Let's begin with the starting design, a helical minibinder of 77 residues, and how it sat on its target, the bleomycin resistance protein from Actinomycetes.

The target sequence: MDEEAIPVLRVADAAAAVRWYARLGFAAQWEHRFEPGLPAFVEVARGRVRLFLSEHAGDARPDTLVYLRVTDVDAVAAEFGVRVGEVPWAREVELRDPDGNRLRVGTPSG

The starting binder: RSLEDMSIDELAVALGQAIGDYGEAMKKKPSVKAGALHMTSSNLLNAVLKGEYKDEAETMRQMRLHIRHYRRAVAAQ

Predicted structure:
């Protein structure tokens, strides 16, 4: 078993969040509600990277920051119409999902 | 005894038991989804034990639905 960390992000509307994260290449793996109309919990994945998106109030605080290392930050920048910034070790963009969670997305510099 | 007849404190005991039974059951068939659901219900229980909820009746309704979900899942094993 490879060890991993799976961030839990607070979202108001899991369906809308799934659509937004699909623009970052994440695909929904499963969704659960304890009953129709109750808060949803969703796993999304991009390759080996997984996130949980939770409508449950107790699971996560809003405005969470996640740093996402990707192989091609230029593709991400093009999708979202944003400029790529540079730091000594990476080229990066910062995105906000519909709920205010922050994704800093970077490709390490050679 | 019916879950609808229980106080919030009685529901907390029942929820803790249901989460525990579900945890034992998922040792036989572990999955990321099972772990995530166990976590979510544990967060609800912890909030109840701390008195951190806005609407007692809605909280009790959710507790009953979590309990039923886990009891069904365990019975289907």
């Amino acid at each position: 078993m490879d060890e991993e960390a799976i961030p839990v992000l607070r979202v108001a509307d899991a369906a809308a969040a799934v659509r937004w994260y699909a623009r970052l290449g994440f695909a929904a793996q499963w969704e659960h509600r304890f009953e129709p109309g109750l808060p949803a919990f969703v796993e999304v994945a991009r390759g080996r990277v997984r996130l949980f998106l939770s409508e449950h109030a107790g699971d996560a605080r809003p405005d969470t920051l996640v740093y996402l290392r990707v192989t091609d930050v230029d593709a991400v920048a093009a999708e979202f119409g944003v400029r790529v910034g540079e730091v000594p070790w990476a080229r990066e963009v910062e995105l906000r999902d519909p709920d205010g969670n922050r994704l800093r997305v970077g490709t390490p510099s050679g | 005894r019916s879950l609808e007849d229980m106080s919030i404190d009685e529901l907390a005991v029942a929820l803790g038991q249901a989460i525990g039974d579900y945890g034992e059951a998922m040792k036989k068939k572990p999955s990321v989804k099972a772990g995530a659901l166990h976590m979510t219900s544990s967060n609800l229980l912890n909030a109840v034990l701390k008195g951190e909820y806005k609407d007692e009746a809605e909280t009790m309704r959710q507790m009953r639905l979590h309990i039923r979900h886990y009891r069904r899942a365990v019975a289907a094993q």

Every structure and binding effect here was computed rather than measured.

The binder's second helix lay across the target's strands. Its Val32 touched target Phe52, Lys33 rested on Trp30 and His32, and Ala36 nestled among Trp30, Phe41 and Phe52. Binder Leu37 met target His32, and Met39 met Phe41. Further along, binder Thr40 and Asn43 both hydrogen-bonded to Asp59 in a target loop. The third helix gathered His66, His69 and Tyr70 around target Phe34, while its Leu65 lay against Glu35 and Leu38.

Each step altered the best design so far, which I'll call the incumbent.

## Step 1: L37I+S41A

With L37I+S41A, binding was expected to decrease relative to the starting design. Binder Leu37 had rested on target His32, while Ser41 only grazed Phe34. One change moved a branch point toward the backbone and the other removed a hydroxyl. The variant could not be placed reliably, and this step alone could not separate the two.

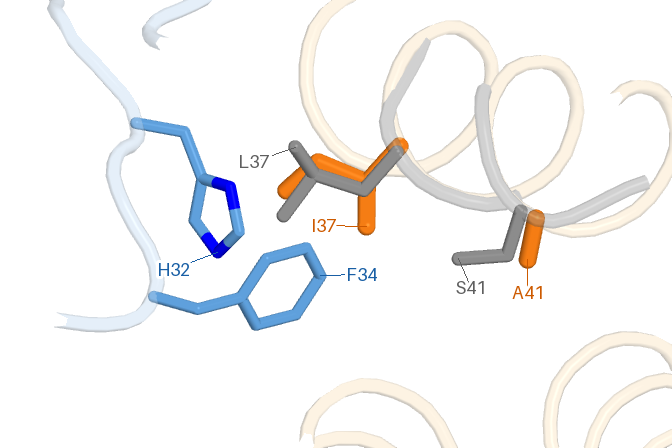
L37I+S41A near target His32 and Phe34, with old side chains gray, new ones orange and target residues blue. In every panel, a dashed line is a polar contact in that particular model; some don't hold up in repeat predictions, and the text doesn't count them.

## Step 2: N43S

N43S produced looser predicted binding than the incumbent. Binder Asn43 had lain against target Gly58 and hydrogen-bonded to Asp59. Serine is also polar but shorter, so it may have fallen short of the carboxylate, though no dependable structure emerged to show this.

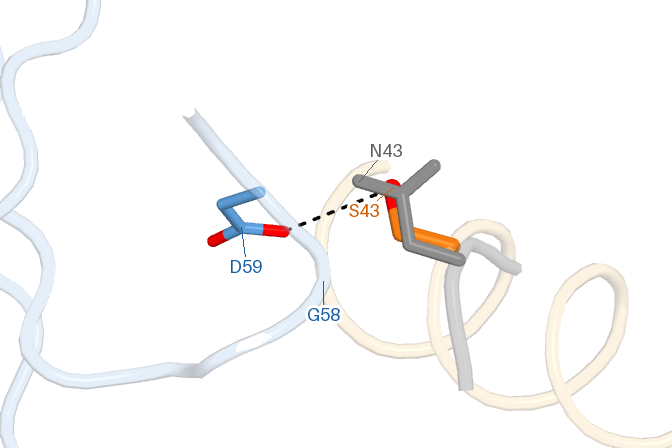
N43S beside target Gly58 and Asp59.

## Step 3: R61H+H66L

If R61H+H66L were made, binding would probably be compromised. Binder His66 had sat against target Phe34, whereas Arg61 only brushed Leu38. The variant's position was uncertain. Losing a ring against a ring is a plausible cost, but either change could have been responsible.

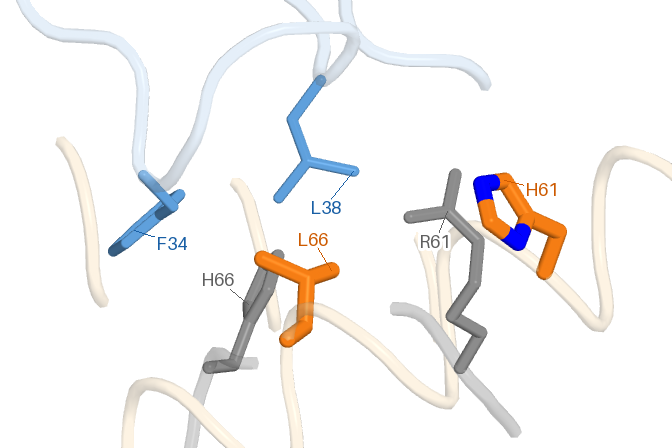
R61H+H66L with target Phe34 and Leu38.

## Step 4: V32R

The V32R variant's affinity was estimated to be higher than the incumbent's. Valine had touched target Phe52. Arginine gave that up, formed a salt bridge with Glu4 and lay along Ile6 and Arg50. Notice that this brought two positive charges close together. Presumably the salt bridge and the long side chain's packing outweighed the repulsion. V32R was carried forward.

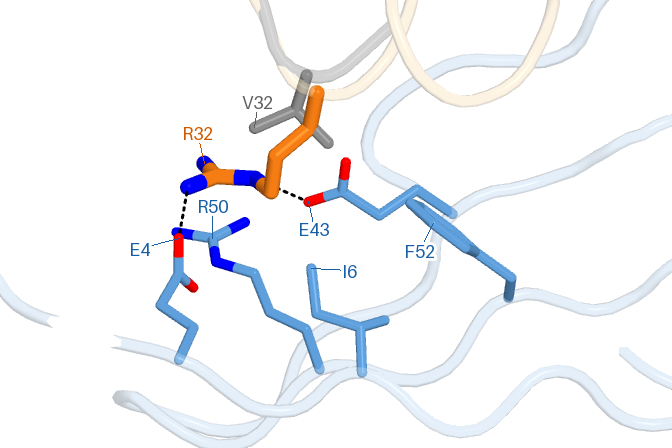
V32R among target Glu4, Ile6, Glu43, Arg50 and Phe52.

## Step 5: A36K+R61Q

After A36K+R61Q, the complex was predicted to form far less readily. Binder Ala36 had fitted against target Trp30, Phe41 and Phe52, while Arg61 hardly reached Leu38. No convincing arrangement remained. A long, charged lysine probably could not fit where a methyl group met aromatic rings, although its effect was not isolated.

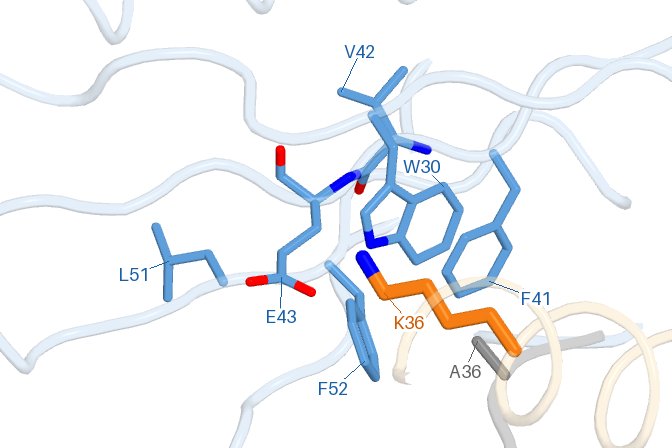
A36K laid onto the earlier design's pose, near target Trp30, Phe41 and Phe52.

## Step 6: R32Y+R61N

The binder bearing R32Y+R61N was modelled as sticking far worse than the incumbent. Tyrosine could not reproduce the salt bridge from binder Arg32 to target Glu4, and its rigid ring may have suited the space poorly. Arg61, at the edge of target Leu38, was replaced too, and without a trustworthy structure the blame stayed open.

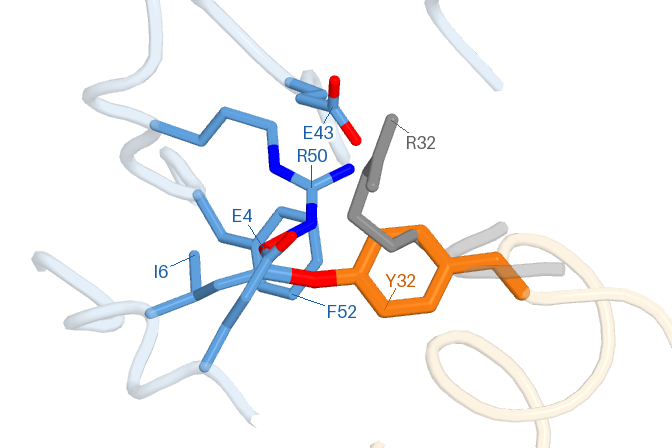
R32Y with target Glu4, Ile6, Glu43, Arg50 and Phe52.

## Step 7: S41A

With S41A alone, binding was expected to decrease sharply. Binder Ser41 had only skimmed target Phe34, yet the alanine variant had no clear placement. The contacts did not explain so large a loss. The result did suggest that S41A contributed to the decline in step 1.

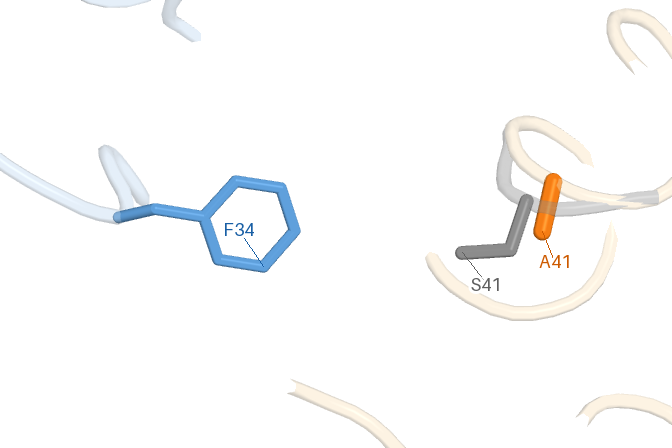
S41A next to target Phe34.

## Step 8: R32K+Y70K

R32K+Y70K produced much looser computed binding. Binder Arg32 had paired with target Glu4, and Tyr70 had leaned on Phe34. Lysine kept the charge at 32 but lacked arginine's broad hydrogen-bonding tip, and at 70 it put a charge beside a hydrophobic ring. Either could have hurt, and the new contacts could not be established.

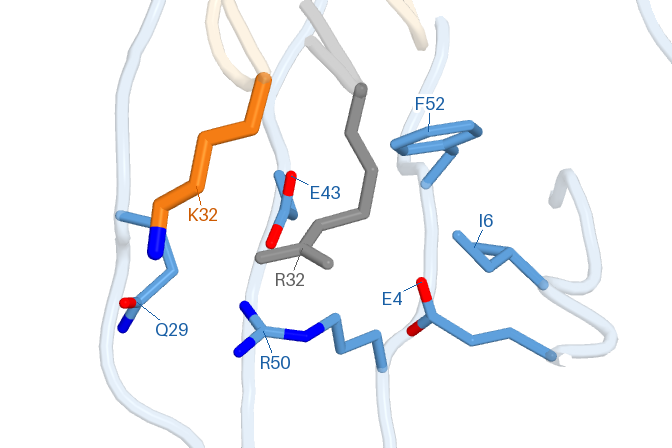
R32K laid onto the earlier design's pose, near target Glu4, Ile6, Glu43 and Arg50.

## Step 9: K33F

If K33F were made, binding would probably be severely compromised. Binder Lys33 had stretched across target Trp30 and His32. You might expect a ring to suit those neighbours, but the variant found no credible fit. Perhaps lysine's flexible carbon chain followed a surface that a rigid phenyl group could not.

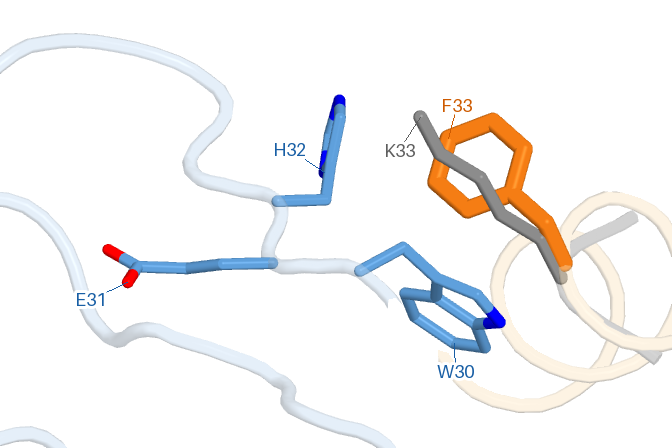
K33F beside target Trp30, Glu31 and His32.

## Step 10: T40Y+R61N

The affinity of T40Y+R61N was estimated to be far lower than the incumbent's. Binder Thr40 had touched target His56 and hydrogen-bonded to Asp59. Tyrosine carries its hydroxyl much farther out, so it probably lost that bond and crowded the loop. No reliable complex showed this, and replacing the peripheral binder Arg61 may also have mattered.

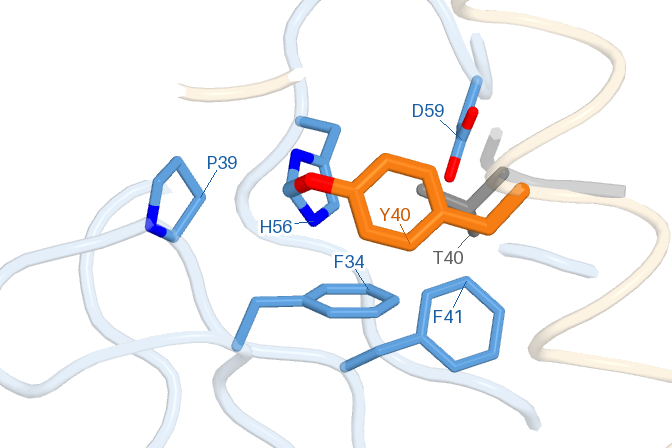
T40Y among target Phe34, Pro39, Phe41, His56 and Asp59.

## Step 11: R32P+K33T

Following R32P+K33T, the complex was predicted to form much less readily. The old side chains had supplied the salt bridge to target Glu4 and the packing on Trp30 and His32. Both replacements were short, and proline tends to disturb helices. Lost reach or a distorted backbone could explain why the binder had no settled position.

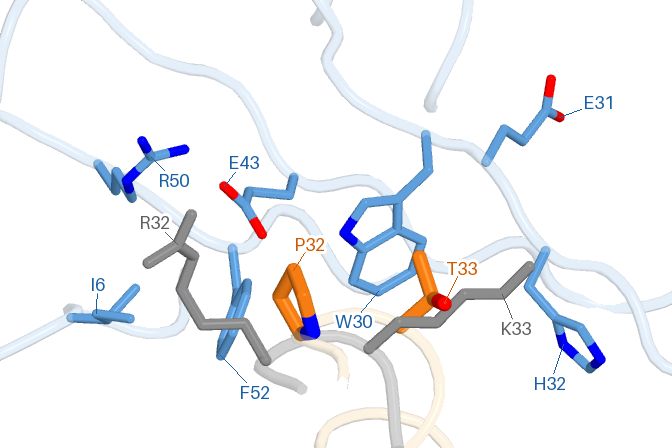
R32P+K33T laid onto the earlier design's pose, near target Ile6, Trp30, His32 and Arg50.

## Step 12: H69L

In the calculation, the binder bearing H69L stuck far worse than the incumbent. Binder His69 had contacted target His32 and Phe34, with a hydrogen bond to His32. Leucine offered neither a flat ring nor a polar group, which may be why the variant could not be positioned with confidence.

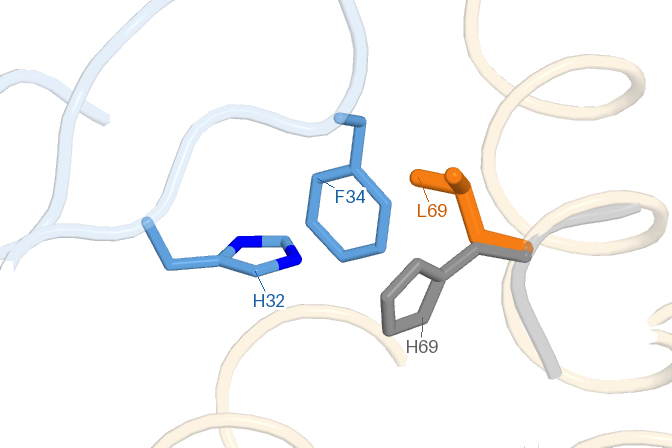
H69L laid onto the earlier design's pose, beside target His32 and Phe34.

## Step 13: A47L+H69Y

With A47L+H69Y, binding was expected to increase greatly. Binder Ala47 had made no lasting contact, but leucine reached target Ala57 and Gly58. Tyr69 kept histidine's packing on target His32 and Phe34, along with the hydrogen bond to His32. Elsewhere, binder Met39 gained contact with target Val8, and Thr40 with Phe41. A longer footprint and a larger ring may both have helped, and the pair joined V32R in the incumbent.

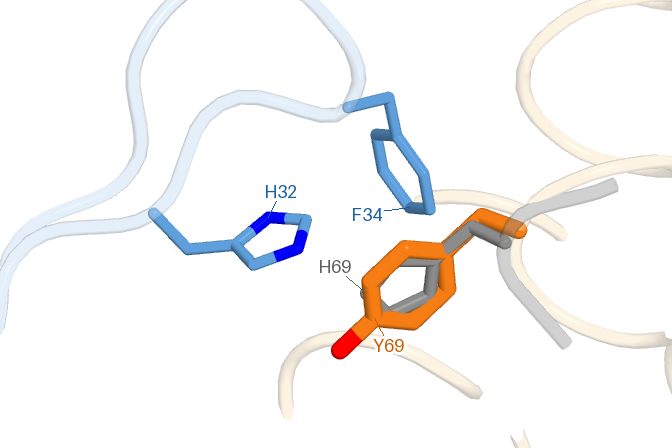
H69Y with target His32 and Phe34.

## Step 14: L37I+Y70M

L37I+Y70M produced roughly equivalent predicted binding. Isoleucine kept leucine's contacts with target His32 and Phe34, while methionine lost tyrosine's hold on Phe34. Binder Thr40 shifted its packing from target Phe34 and Phe41 to Asp59, and Leu47 let go of Gly58. The ring at 70 therefore seemed dispensable, at least in this pairing. Neither change was kept.

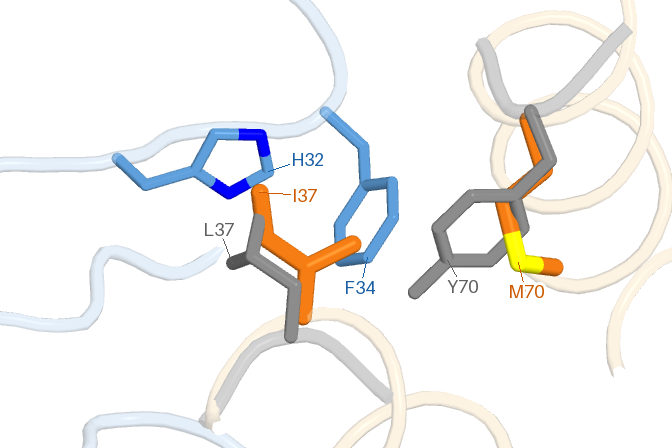
L37I+Y70M beside target His32 and Phe34.

## Step 15: L37F+L47F

Were L37F+L47F made, binding would probably be badly compromised. Binder Leu37 had fitted against target His32 and Phe34, and Leu47 against Ala57 and Gly58. Phenylalanine kept both sites hydrophobic, so size or shape was the likelier problem. With no secure placement, it was unclear which site objected.

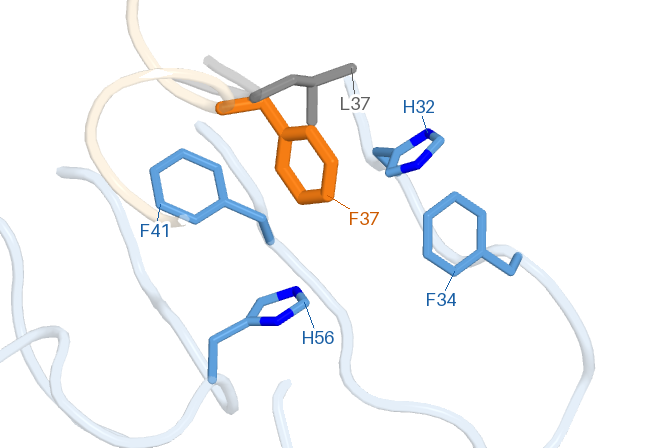
L37F among target His32, Phe34, Phe41 and His56.

## Step 16: R32M+Y69T

The R32M+Y69T variant's affinity was estimated to be far below the incumbent's. By now, binder Arg32 formed salt bridges with both target Glu4 and Glu43. Methionine lost these and lay on Ile6 and Phe52. Binder Thr69 still touched target Phe34 but lost the packing and hydrogen bond with His32. Binder Met39 also left target Val8, and Thr40 traded Phe34 and Phe41 for Asp59. Both the missing charge and the missing ring plausibly contributed.

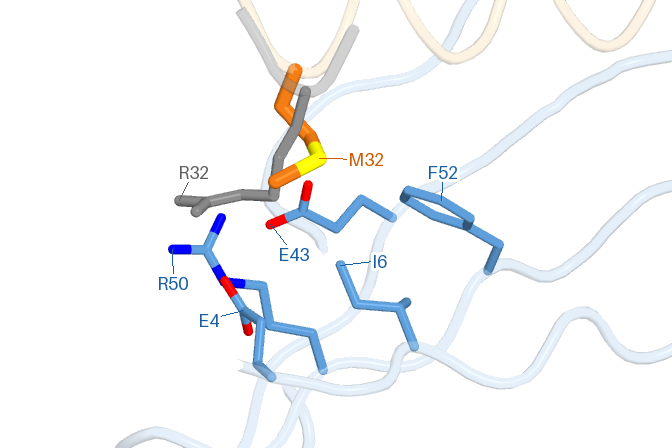
R32M with target Glu4, Ile6, Glu43, Arg50 and Phe52.

## Step 17: K33W+N43S

After K33W+N43S, the complex was predicted to form far less readily. Binder Lys33 had covered target Trp30 and His32, and Asn43 had hydrogen-bonded to Asp59. The new geometry was unresolved, but a ring at 33 and serine at 43 had each fared poorly alone, so both probably hurt here.

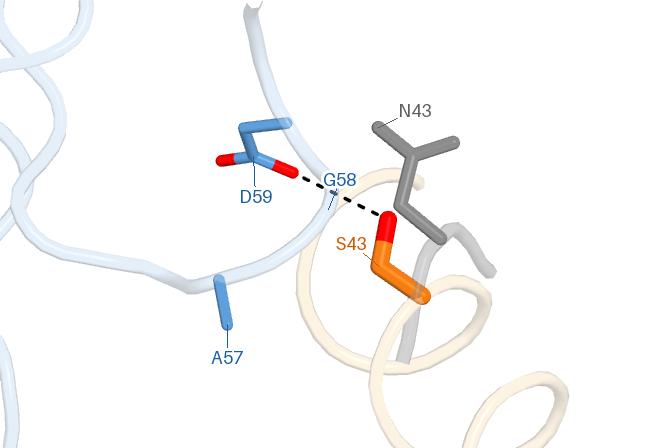
N43S beside target Ala57, Gly58 and Asp59.

## Step 18: L37I+L65A

The binder bearing L37I+L65A was predicted to stick better than the incumbent. Binder Ile37 kept target His32 but released Phe34, and Ala65 kept Glu35 but released Leu38. Met39 and Thr40 shifted as in step 16, while binder Arg68 gained a salt bridge with target Glu35. Trimming residue 65 may have made room for that pairing, although neither change was tested alone. Both were kept.

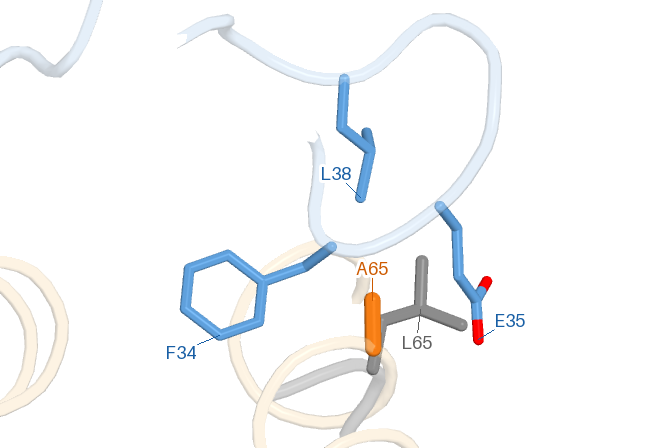
L65A near target Phe34, Glu35 and Leu38.

## What this target wanted

The best design overall carried V32R+L37I+A47L+L65A+H69Y. It was predicted to bind far better than the start, with a confidently modelled interface.

Its sequence: RSLEDMSIDELAVALGQAIGDYGEAMKKKPSRKAGAIHMTSSNLLNLVLKGEYKDEAETMRQMRAHIRYYRRAVAAQ

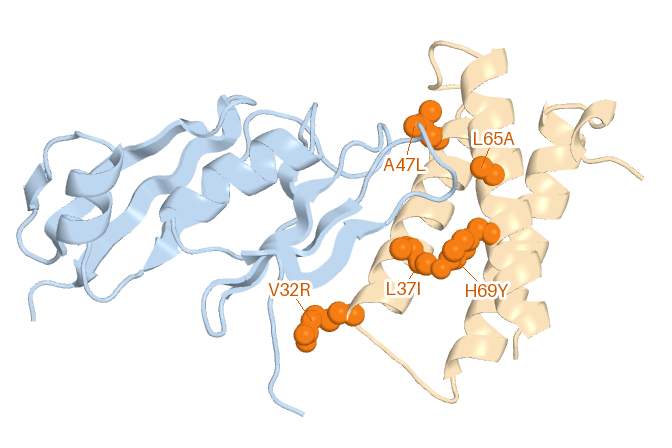
The whole final complex, with the target pale blue, the binder pale orange and side chains that differ from the start as orange spheres.

So what should you take away? On the binder's second helix, the predictions favored arginine at 32, reaching target Glu4 and Glu43. Against the target's aromatic strand residues, they favored a flexible lysine at 33, a small alanine at 36 and leucine or isoleucine at 37, alongside Met39, which was never varied. Binder Thr40 and Asn43 supplied hydrogen bonds to target Asp59, and leucine at 47 extended the interface to Ala57.

On the third helix, they favored a polar ring at 69 against target His32 and Phe34, with tyrosine in the best design and binder His66 and Tyr70 also meeting Phe34. A small residue at 65 accompanied the salt bridge from binder Arg68 to target Glu35.

The clearest predicted penalties came from single changes: phenylalanine at 33, alanine at 41, serine at 43 and leucine at 69. Paired changes argued less directly against replacing Arg32, Arg61 or His66, putting lysine at 36 or 70, or placing large rings at 37, 40 or 47.